Designing an antibody against a Sphingobacterium lipocalin-like protein

A glutamine on a loop of the target, a lipocalin-like protein from Sphingobacterium, sits among the heavy-chain residues of our starting antibody Fv. The light chain lies across nearby strands and loops. All structures here, and the effects of all mutations, are inferred by computation rather than measured.

Target: MKRLSILVACAIAFVACKKDEDQQELIYGRWYEFSQEYIERDIEDGSISIDRDTFENSQDYLEFTRDGQVLSSTNRPGTFTITNDSLFITIDYQDVTETLPLKYRISSNELTVTQTSSRTYEVIEQSLTYRKK

Starting design: VH: DVQLQESGPSLVKPSQTLSLTCSVTGDSIKDNSWSWIRKFPGNRLEYMGYVTSKGTIAYNPSLKSRISITRDTSKNQYYLDLNSVTTEDTATYYCANTVKDYWGQGTLVTVSA VL: DIVLTQSPATLSVTPGNSVSLSCRASQSIGYFLHWYQQKSHESPRLLIKYESERESGIPSRFRGRGRGTRFRLSINSVETEDFGMYFCQQTYHQNPTFGGGTKLEIK

Computed backbone of the complex, before any changes:
């Protein structure tokens, strides 16, 4: 069980609906990292901590190809599958293969991928927003 | 228990090649990734490179013109060669599998005339 | 290259007190940050992987937090066995890098 692997960028089906096909069709291409948001919620008292960063002119990217590859600035190519609301990215690291389940949303030229992770004392939600060149 | 043991010279002259061997017992090197890491005087660590079970190699870009990592799965050993050394290569060299947190004890190599 | 900047370089503490060590990355690395301890004359030892996941056998007084570019290692109620060097490491890029280290020493 992955607590939280890529995120997010790291951290990203099937419906016969035409609208859903267009949404998934928008994933292809290169997306440059723009911002992140990290939200931590304490399980016992519900208190919330939020951390946000913006990355002007970042060269970090994810690129989704039509043959199911994800390329990135990390030089660690992977594969992906996509459904109506979920993105599954599979990557390798030194003989460990991991598949990362992400929620995604595309609006205008922004891709947001989100992962939620439960820990012993907190729930964490991290979102990364990318912009298409 | 998995054990890693570095072996090789403790003194190397400038411009020569530093050659080290890591002997692994308790696990098969063919099924894992294996790394070389060094610690400079002043406690700075540098990840030098690794080789995967499939033989894929990655090197630190600052070293890629001088470094070679190879393995011999029949001997359960892997190797570091660092060419054209200078006194700046004086360090304690560790072999490791950092994913599983296996480390050798380290071997100090001094580069001096 | 991803540069990891650790601060402070040296942290003096009386046993029983708590400390927090900082690691900052030159770009976003998600949670691909790990913490190692190295005591004198020993090899490095993995404490925390993937930002907050304690390695087997690591006491709960060690806790990792952070995301993206800012990370911290907390040690609650420091014990005498905790003194030594602490390094952060990123594995976001194919070429892993280490921070410059923080020395934890007795006050």
């Amino acid at each position: 069980m992955k607590r939280l692997s890529i995120l997010v960028a790291c951290a990203i089906a099937f419906v016969a609906c035409k609208k859903d096909e267009d949404q998934q069709e928008l994933i292809y291409g290169r997306w440059y990292e723009f911002s992140q948001e990290y939200i931590e919620r304490d399980i016992e008292d519900g208190s919330i901590s939020i951390d946000r960063d913006t990355f002007e002119n970042s060269q970090d990217y994810l690129e989704f190809t039509r043959d199911g590859q994800v390329l990135s600035s990390t030089n660690r190519p992977g594969t992906f599958t996509i459904t109506n609301d979920s993105l599954f990215i599979t990557i390798d690291y030194q003989d460990v293969t991991e598949t990362l389940p992400l929620k995604y949303r595309i609006s205008s030229n922004e891709l947001t991928v989100t992962q939620t992770s439960s820990r012993t004392y907190e729930v964490i939600e991290q979102s990364l927003t990318y912009r298409k060149k | 228990d998995v054990q890693l043991q570095e072996s090789g010279p403790s003194l190397v002259k400038p411009s020569q090649t530093l050659s080290l061997t890591c002997s692994v017992t308790g696990d098969s090197i063919k099924d894992n990734s294996w790394s070389w890491i060094r610690k400079f005087p002043g406690n700075r660590l540098e990840y030098m490179g690794y080789v995967t079970s499939k033989g894929t190699i990655a090197y630190n870009p600052s070293l890629k013109s001088r470094i070679s990592i190879t393995r011999d799965t029949s001997k359960n050993q892997y190797y570091l060669d660092l060419n054209s050394v200078t006194t700046e290569d004086t360090a304690t060299y560790y072999c490791a599998n950092t994913v599983k947190d296996y480390w050798g004890q380290g071997t100090l190599v001094t580069v001096s005339a | 290259d991803i540069v990891l900047t650790q601060s402070p370089a040296t942290l003096s503490v009386t046993p029983g007190n708590s400390v927090s060590l900082s690691c900052r990355a030159s770009q976003s690395i998600g949670y691909f940050l790990h913490w190692y301890q190295q005591k004198s004359h020993e090899s490095p030892r993995l404490l925390i992987k993937y930002e907050s996941e304690r390695e087997s056998g690591i006491p709960s007084r060690f806790r990792g937090r952070g995301r993206g570019t800012r990370f911290r290692l907390s040690i609650n109620s420091v014990e005498t066995e905790d003194f030594g060097m602490y390094f952060c490491q990123q594995t976001y890029h194919q070429n892993p890098t280490f921070g410059g280290g923080t020395k934890l020493e007795i006050k």

Numbering runs sequentially along each chain, not by an antibody scheme. Antibody residues are marked heavy or light, and each candidate is made from the best design so far, the incumbent.

1. How do light Tyr31Glu, Tyr50Leu and His93Asn together affect binding? Tyr31 in CDR-L1 grazes target Leu100 and Gln115, Tyr50 in CDR-L2 brushes target Glu98, and His93 in CDR-L3 rests on target Thr74. The predicted effect is positive, and this candidate becomes the incumbent. Light Glu31 hydrogen-bonds to target Gln115, while light Leu50 and Asn93 make only faint contact. Light Phe32 gains packing on target Leu100, and light Tyr92 shifts from target Thr74 toward Arg76. We cannot yet divide the credit.

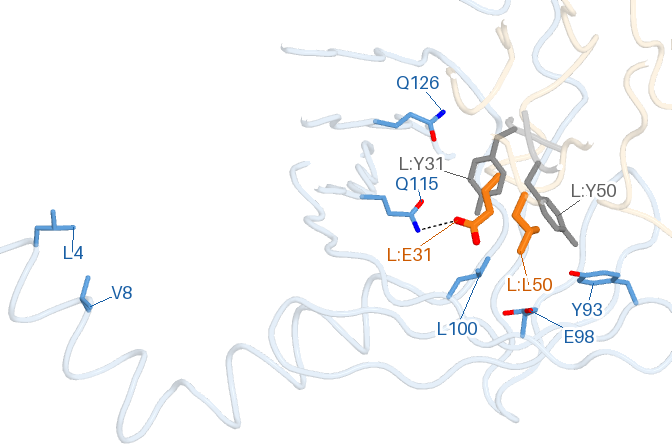
Light Tyr31Glu and Tyr50Leu near target Tyr93, Glu98, Leu100 and Gln115, with old side chains gray, new ones orange and target residues blue. These views use one predicted model apiece and draw its polar contacts as dashes; a bond that most other predictions lack is treated as absent in the text.

2. Is light Leu50Tyr better, worse or the same? The leucine only skims target Tyr93 and Glu98. Far worse, by prediction: the complex no longer has a reliable pose. This reversal suggests that leucine matters in the incumbent, although its slight contacts do not explain why.

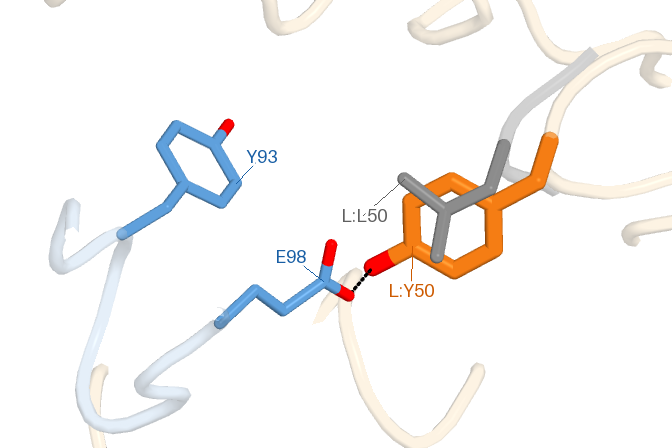
Light Leu50Tyr beside target Tyr93 and Glu98.

3. Would heavy Asn32Glu tighten or loosen the grip? This CDR-H1 asparagine hardly reaches target Asp95. Neither, in the model, so the incumbent stays. The glutamate is just as peripheral, which may be why its negative charge is tolerated. Heavy Thr98 gains a hydrogen bond to target Gln94, without evident benefit.

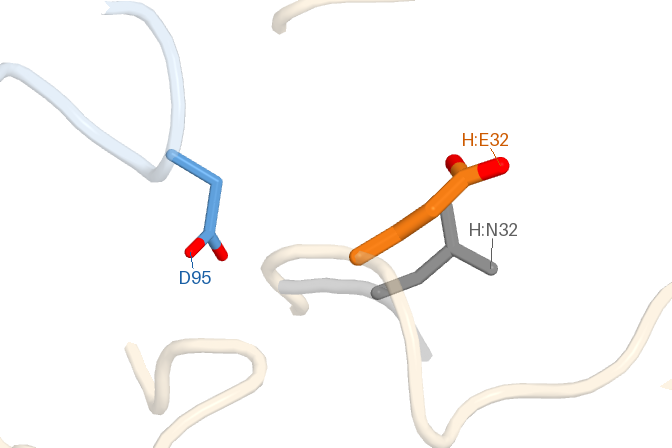
Heavy Asn32Glu beside target Asp95.

4. Would heavy Ser53Lys disrupt binding? This CDR-H2 serine hydrogen-bonds to target Asp95 through both backbone and side chain. Yes, severe disruption is predicted, with no dependable pose. Lysine complements the aspartate's charge, but probably cannot reproduce the short hydroxyl's bonding geometry.

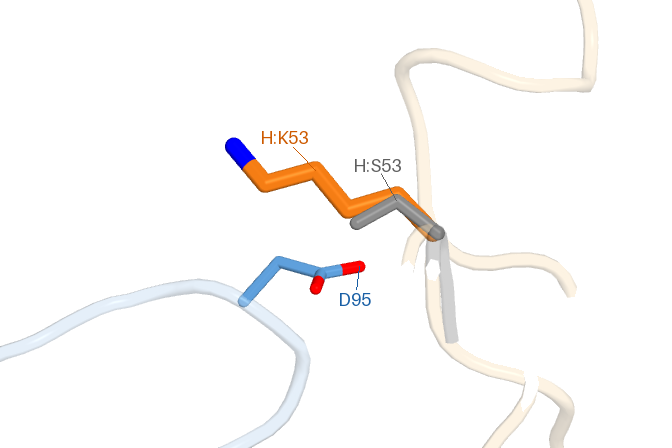
Heavy Ser53Lys laid onto the earlier design's pose, beside target Asp95.

5. Should we consider heavy Ser53Tyr a downgrade? It replaces the same partner of target Asp95 with another hydroxyl-bearing residue. Yes, a large predicted downgrade, and the docking is again uncertain. Tyrosine carries its hydroxyl at the far end of a ring, presumably too far out to stand in for serine.

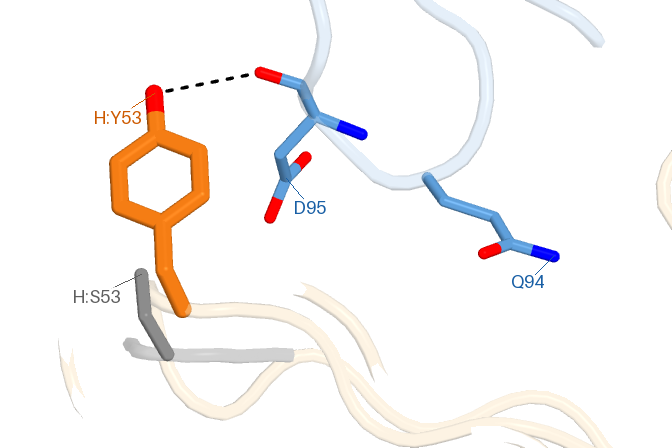
Heavy Ser53Tyr near target Gln94 and Asp95.

6. Weaker or stronger: heavy Ser33Asn with light Gln27Tyr and Tyr92Lys? Ser33 in CDR-H1 packs against and hydrogen-bonds to target Gln94, and its backbone bonds to target Asp95. Gln27 in CDR-L1 leans on target Asp60, while Tyr92 in CDR-L3 packs against and bonds to target Arg76. Much weaker, the model says, with no trustworthy pose. Lysine near arginine could be repulsive, but this candidate cannot single out a cause.

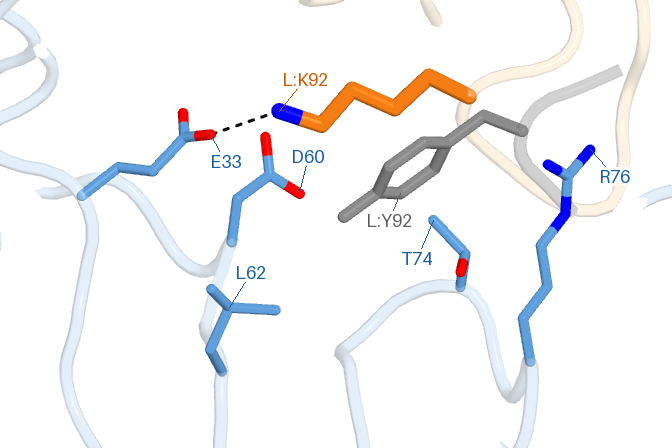
Light Tyr92Lys near target Leu62, Thr74 and Arg76.

7. What is the impact of heavy Thr52Arg with light Ser52Tyr and Tyr92Asn? Heavy Thr52 in CDR-H2 grazes target Gln94 and Asp95, light Ser52 in CDR-L2 rests against target Arg119, and light Tyr92 holds target Arg76. Strongly negative, by prediction, and no convincing complex emerges. Small residues grow while an aromatic ring disappears, and any of these changes might be responsible.

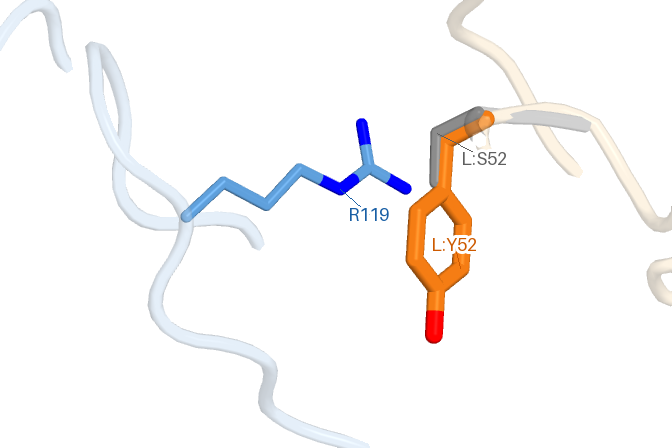
Light Ser52Tyr laid onto the earlier design's pose, beside target Arg119.

8. Is heavy Ser33Asn alone better, worse or the same? Recall that the serine meets both target Gln94 and Asp95. It is predicted to be far worse, without a settled pose. Asparagine can hydrogen-bond, but its amide may fit poorly here. This mutation would suffice to account for candidate 6, leaving that candidate's light-chain mutations unjudged.

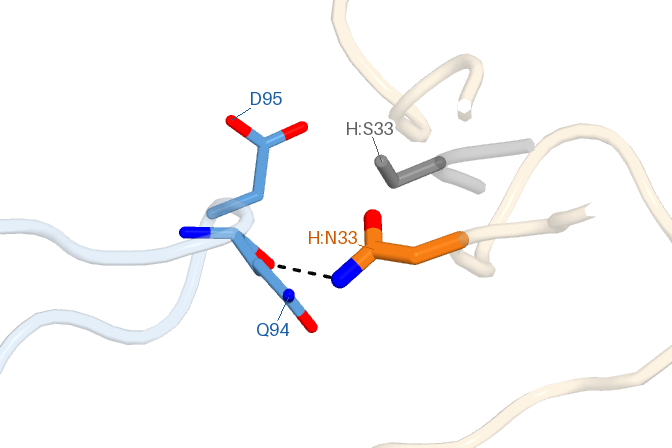
Heavy Ser33Asn beside target Gln94 and Asp95.

9. Does heavy Thr52Arg on its own tighten or loosen the grip? The threonine makes only glancing contact with target Gln94 and Asp95. It loosens the modelled grip greatly, leaving the pose in doubt. Arginine may crowd the target loop despite its complementary charge. Candidate 7 therefore tells us little about its light-chain mutations.

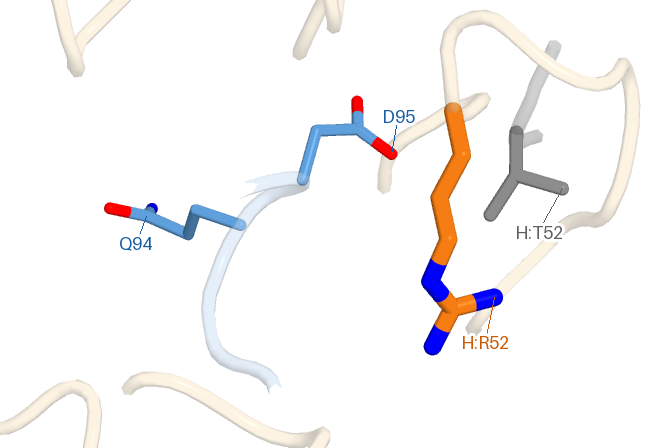
Heavy Thr52Arg beside target Gln94 and Asp95.

10. Would heavy Tyr50Asn disrupt binding? This CDR-H2 ring lies against target Gln94. Yes, predicted binding suffers badly, and no credible pose remains. The ring likely forms a wall beside the glutamine that a small amide cannot supply.

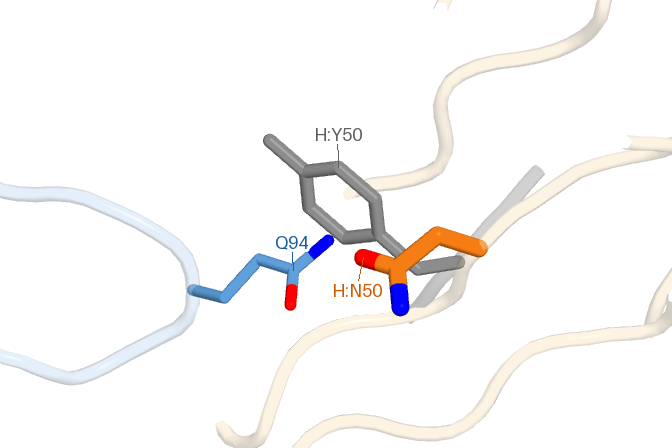
Heavy Tyr50Asn beside target Gln94.

11. Is heavy Ser33Val a step down from the incumbent? Again we replace the serine that meets target Gln94 and Asp95. Yes, a long step down in the prediction, with the docking unresolved. Valine is branched and has no hydroxyl. Taken with asparagine, it suggests that this position needs serine's particular shape and polarity.

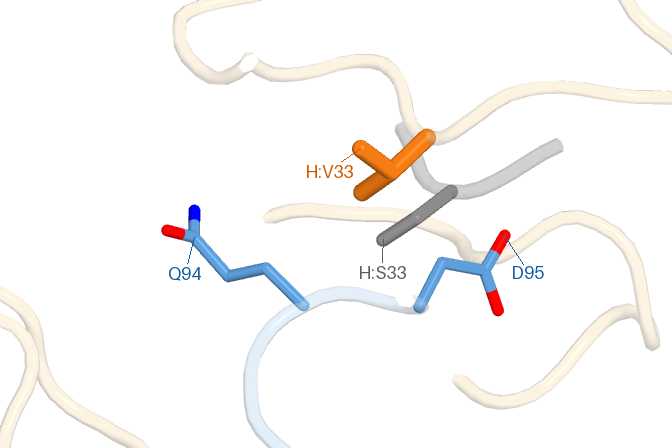
Heavy Ser33Val beside target Gln94 and Asp95.

12. Weaker or stronger: the antibody with light Gly30Phe? This CDR-L1 glycine has no lasting contact with the target. Much stronger, by prediction, and this candidate becomes the incumbent. The new ring packs on target Leu100, Leu102 and Leu128, strand residues that offer a hydrophobic surface. Covering that surface probably outweighs the loss of a hydrogen bond between light Arg67 and target Gln115.

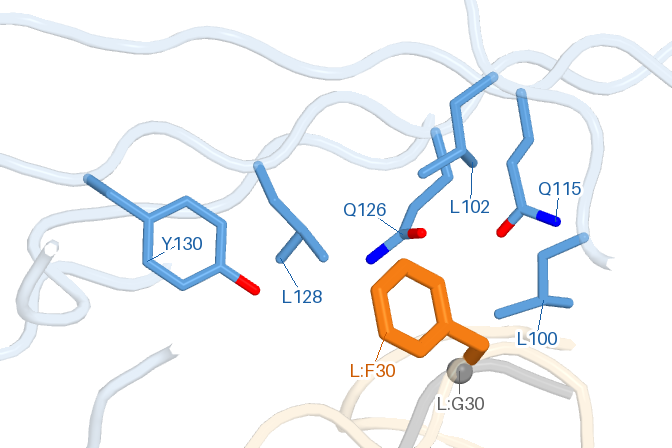
Light Gly30Phe among target Leu100, Leu102 and Leu128.

13. How would we describe the effect of heavy Ser33Lys? In the new incumbent, the serine still packs on target Gln94 and bonds through its backbone to target Asp95. Negative, the model indicates. Lysine packs on both residues, but loses the backbone bond and forms no salt bridge. Heavy Tyr47 and Tyr50 also let go of target Gln94. The longer side chain seems to unsettle the loop's fit, despite added light-chain packing.

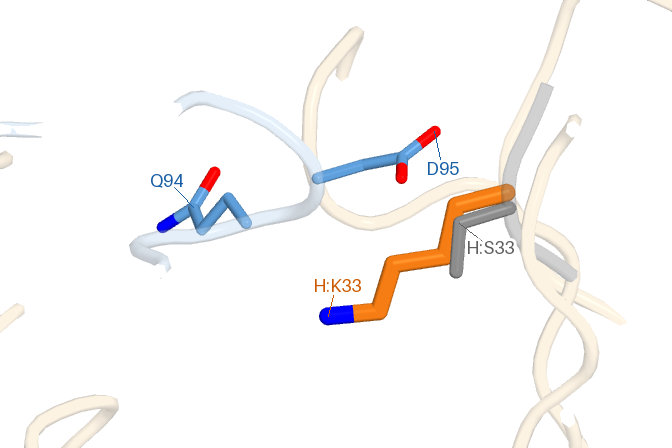
Heavy Ser33Lys beside target Gln94 and Asp95.

14. Are heavy Ser33Thr and Ser53Asn with light Phe32Ile better, worse or the same? Both serines bond to target Asp95, and Ser33 also touches target Gln94. Phe32 in CDR-L1 spans target Ile91, Tyr93, Glu98 and Leu100. The prediction is worse, so the incumbent stands. Heavy Thr33 still packs on target Gln94, but neither heavy-chain replacement bonds to Asp95. Light Ile32 reaches only target Ile91 and Leu100. Lost bonds and reduced packing may both contribute.

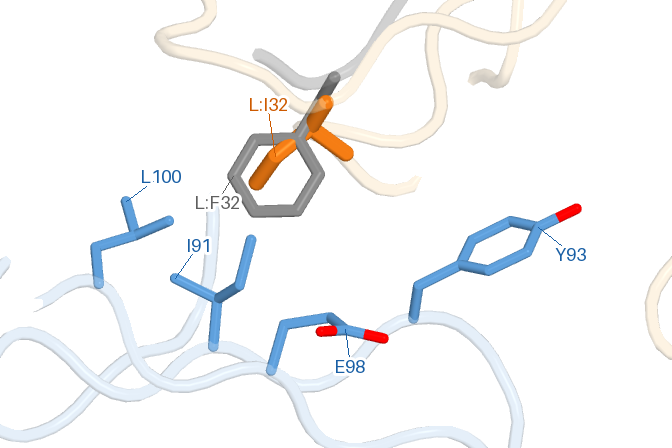
Light Phe32Ile near target Ile91, Tyr93, Glu98 and Leu100.

15. Would heavy Ser33Asp and Ser53Gly with light Tyr92Leu tighten or loosen the grip? The serines hold the target's Gln94–Asp95 loop, and the tyrosine packs against and bonds to target Arg76. They are predicted to loosen it greatly. Heavy Asp33 bonds to the backbone of target Asp95 but brings like charges together, and heavy Gly53 loses steady contact. Light Leu92 holds target Arg76 only by a backbone bond. Each change plausibly costs something, though we cannot separate them.

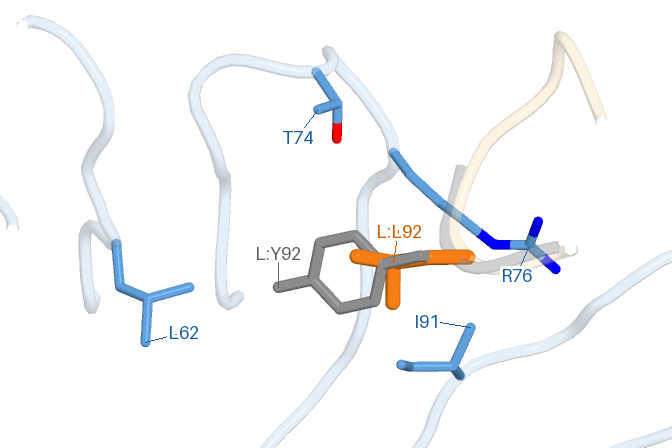
Light Tyr92Leu near target Leu62, Thr74, Arg76 and Ile91.

The best design is candidate 12, which carries light Gly30Phe, Tyr31Glu, Tyr50Leu and His93Asn with an unchanged heavy chain. It is predicted to bind far better than the start, with a confidently modelled interface.

Final design: VH: DVQLQESGPSLVKPSQTLSLTCSVTGDSIKDNSWSWIRKFPGNRLEYMGYVTSKGTIAYNPSLKSRISITRDTSKNQYYLDLNSVTTEDTATYYCANTVKDYWGQGTLVTVSA VL: DIVLTQSPATLSVTPGNSVSLSCRASQSIFEFLHWYQQKSHESPRLLIKLESERESGIPSRFRGRGRGTRFRLSINSVETEDFGMYFCQQTYNQNPTFGGGTKLEIK

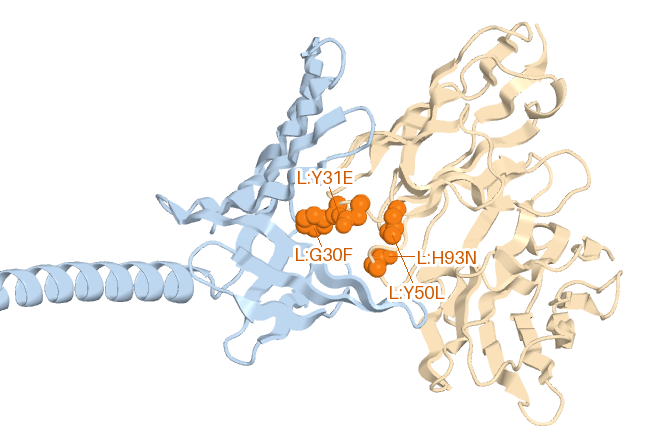
The final complex, with the target pale blue, the antibody pale orange and side chains that differ from the start as orange spheres.

What does this target want? The predictions favor a hydrophobic ring at light 30 over target Leu100, Leu102 and Leu128, and leucine rather than tyrosine at light 50. Around target Gln94 and Asp95, they favor serines at heavy 33 and 53, a compact threonine at heavy 52 and an aromatic wall at heavy 50.

Other contacts belong to the favored design but are not tested singly. Light Phe32 covers target Ile91 and Tyr93, light Glu31 bonds to target Gln115, and light Tyr92 holds target Arg76. Light Glu51 pairs with target Arg119, while the light framework's Arg63, Arg65 and Arg70 pair with target Glu122, Glu40 and Asp51/Asp53, respectively.

Above all, the predictions argue against enlarging the small residues that hold the Gln94–Asp95 loop, even to offer the aspartate a positive charge.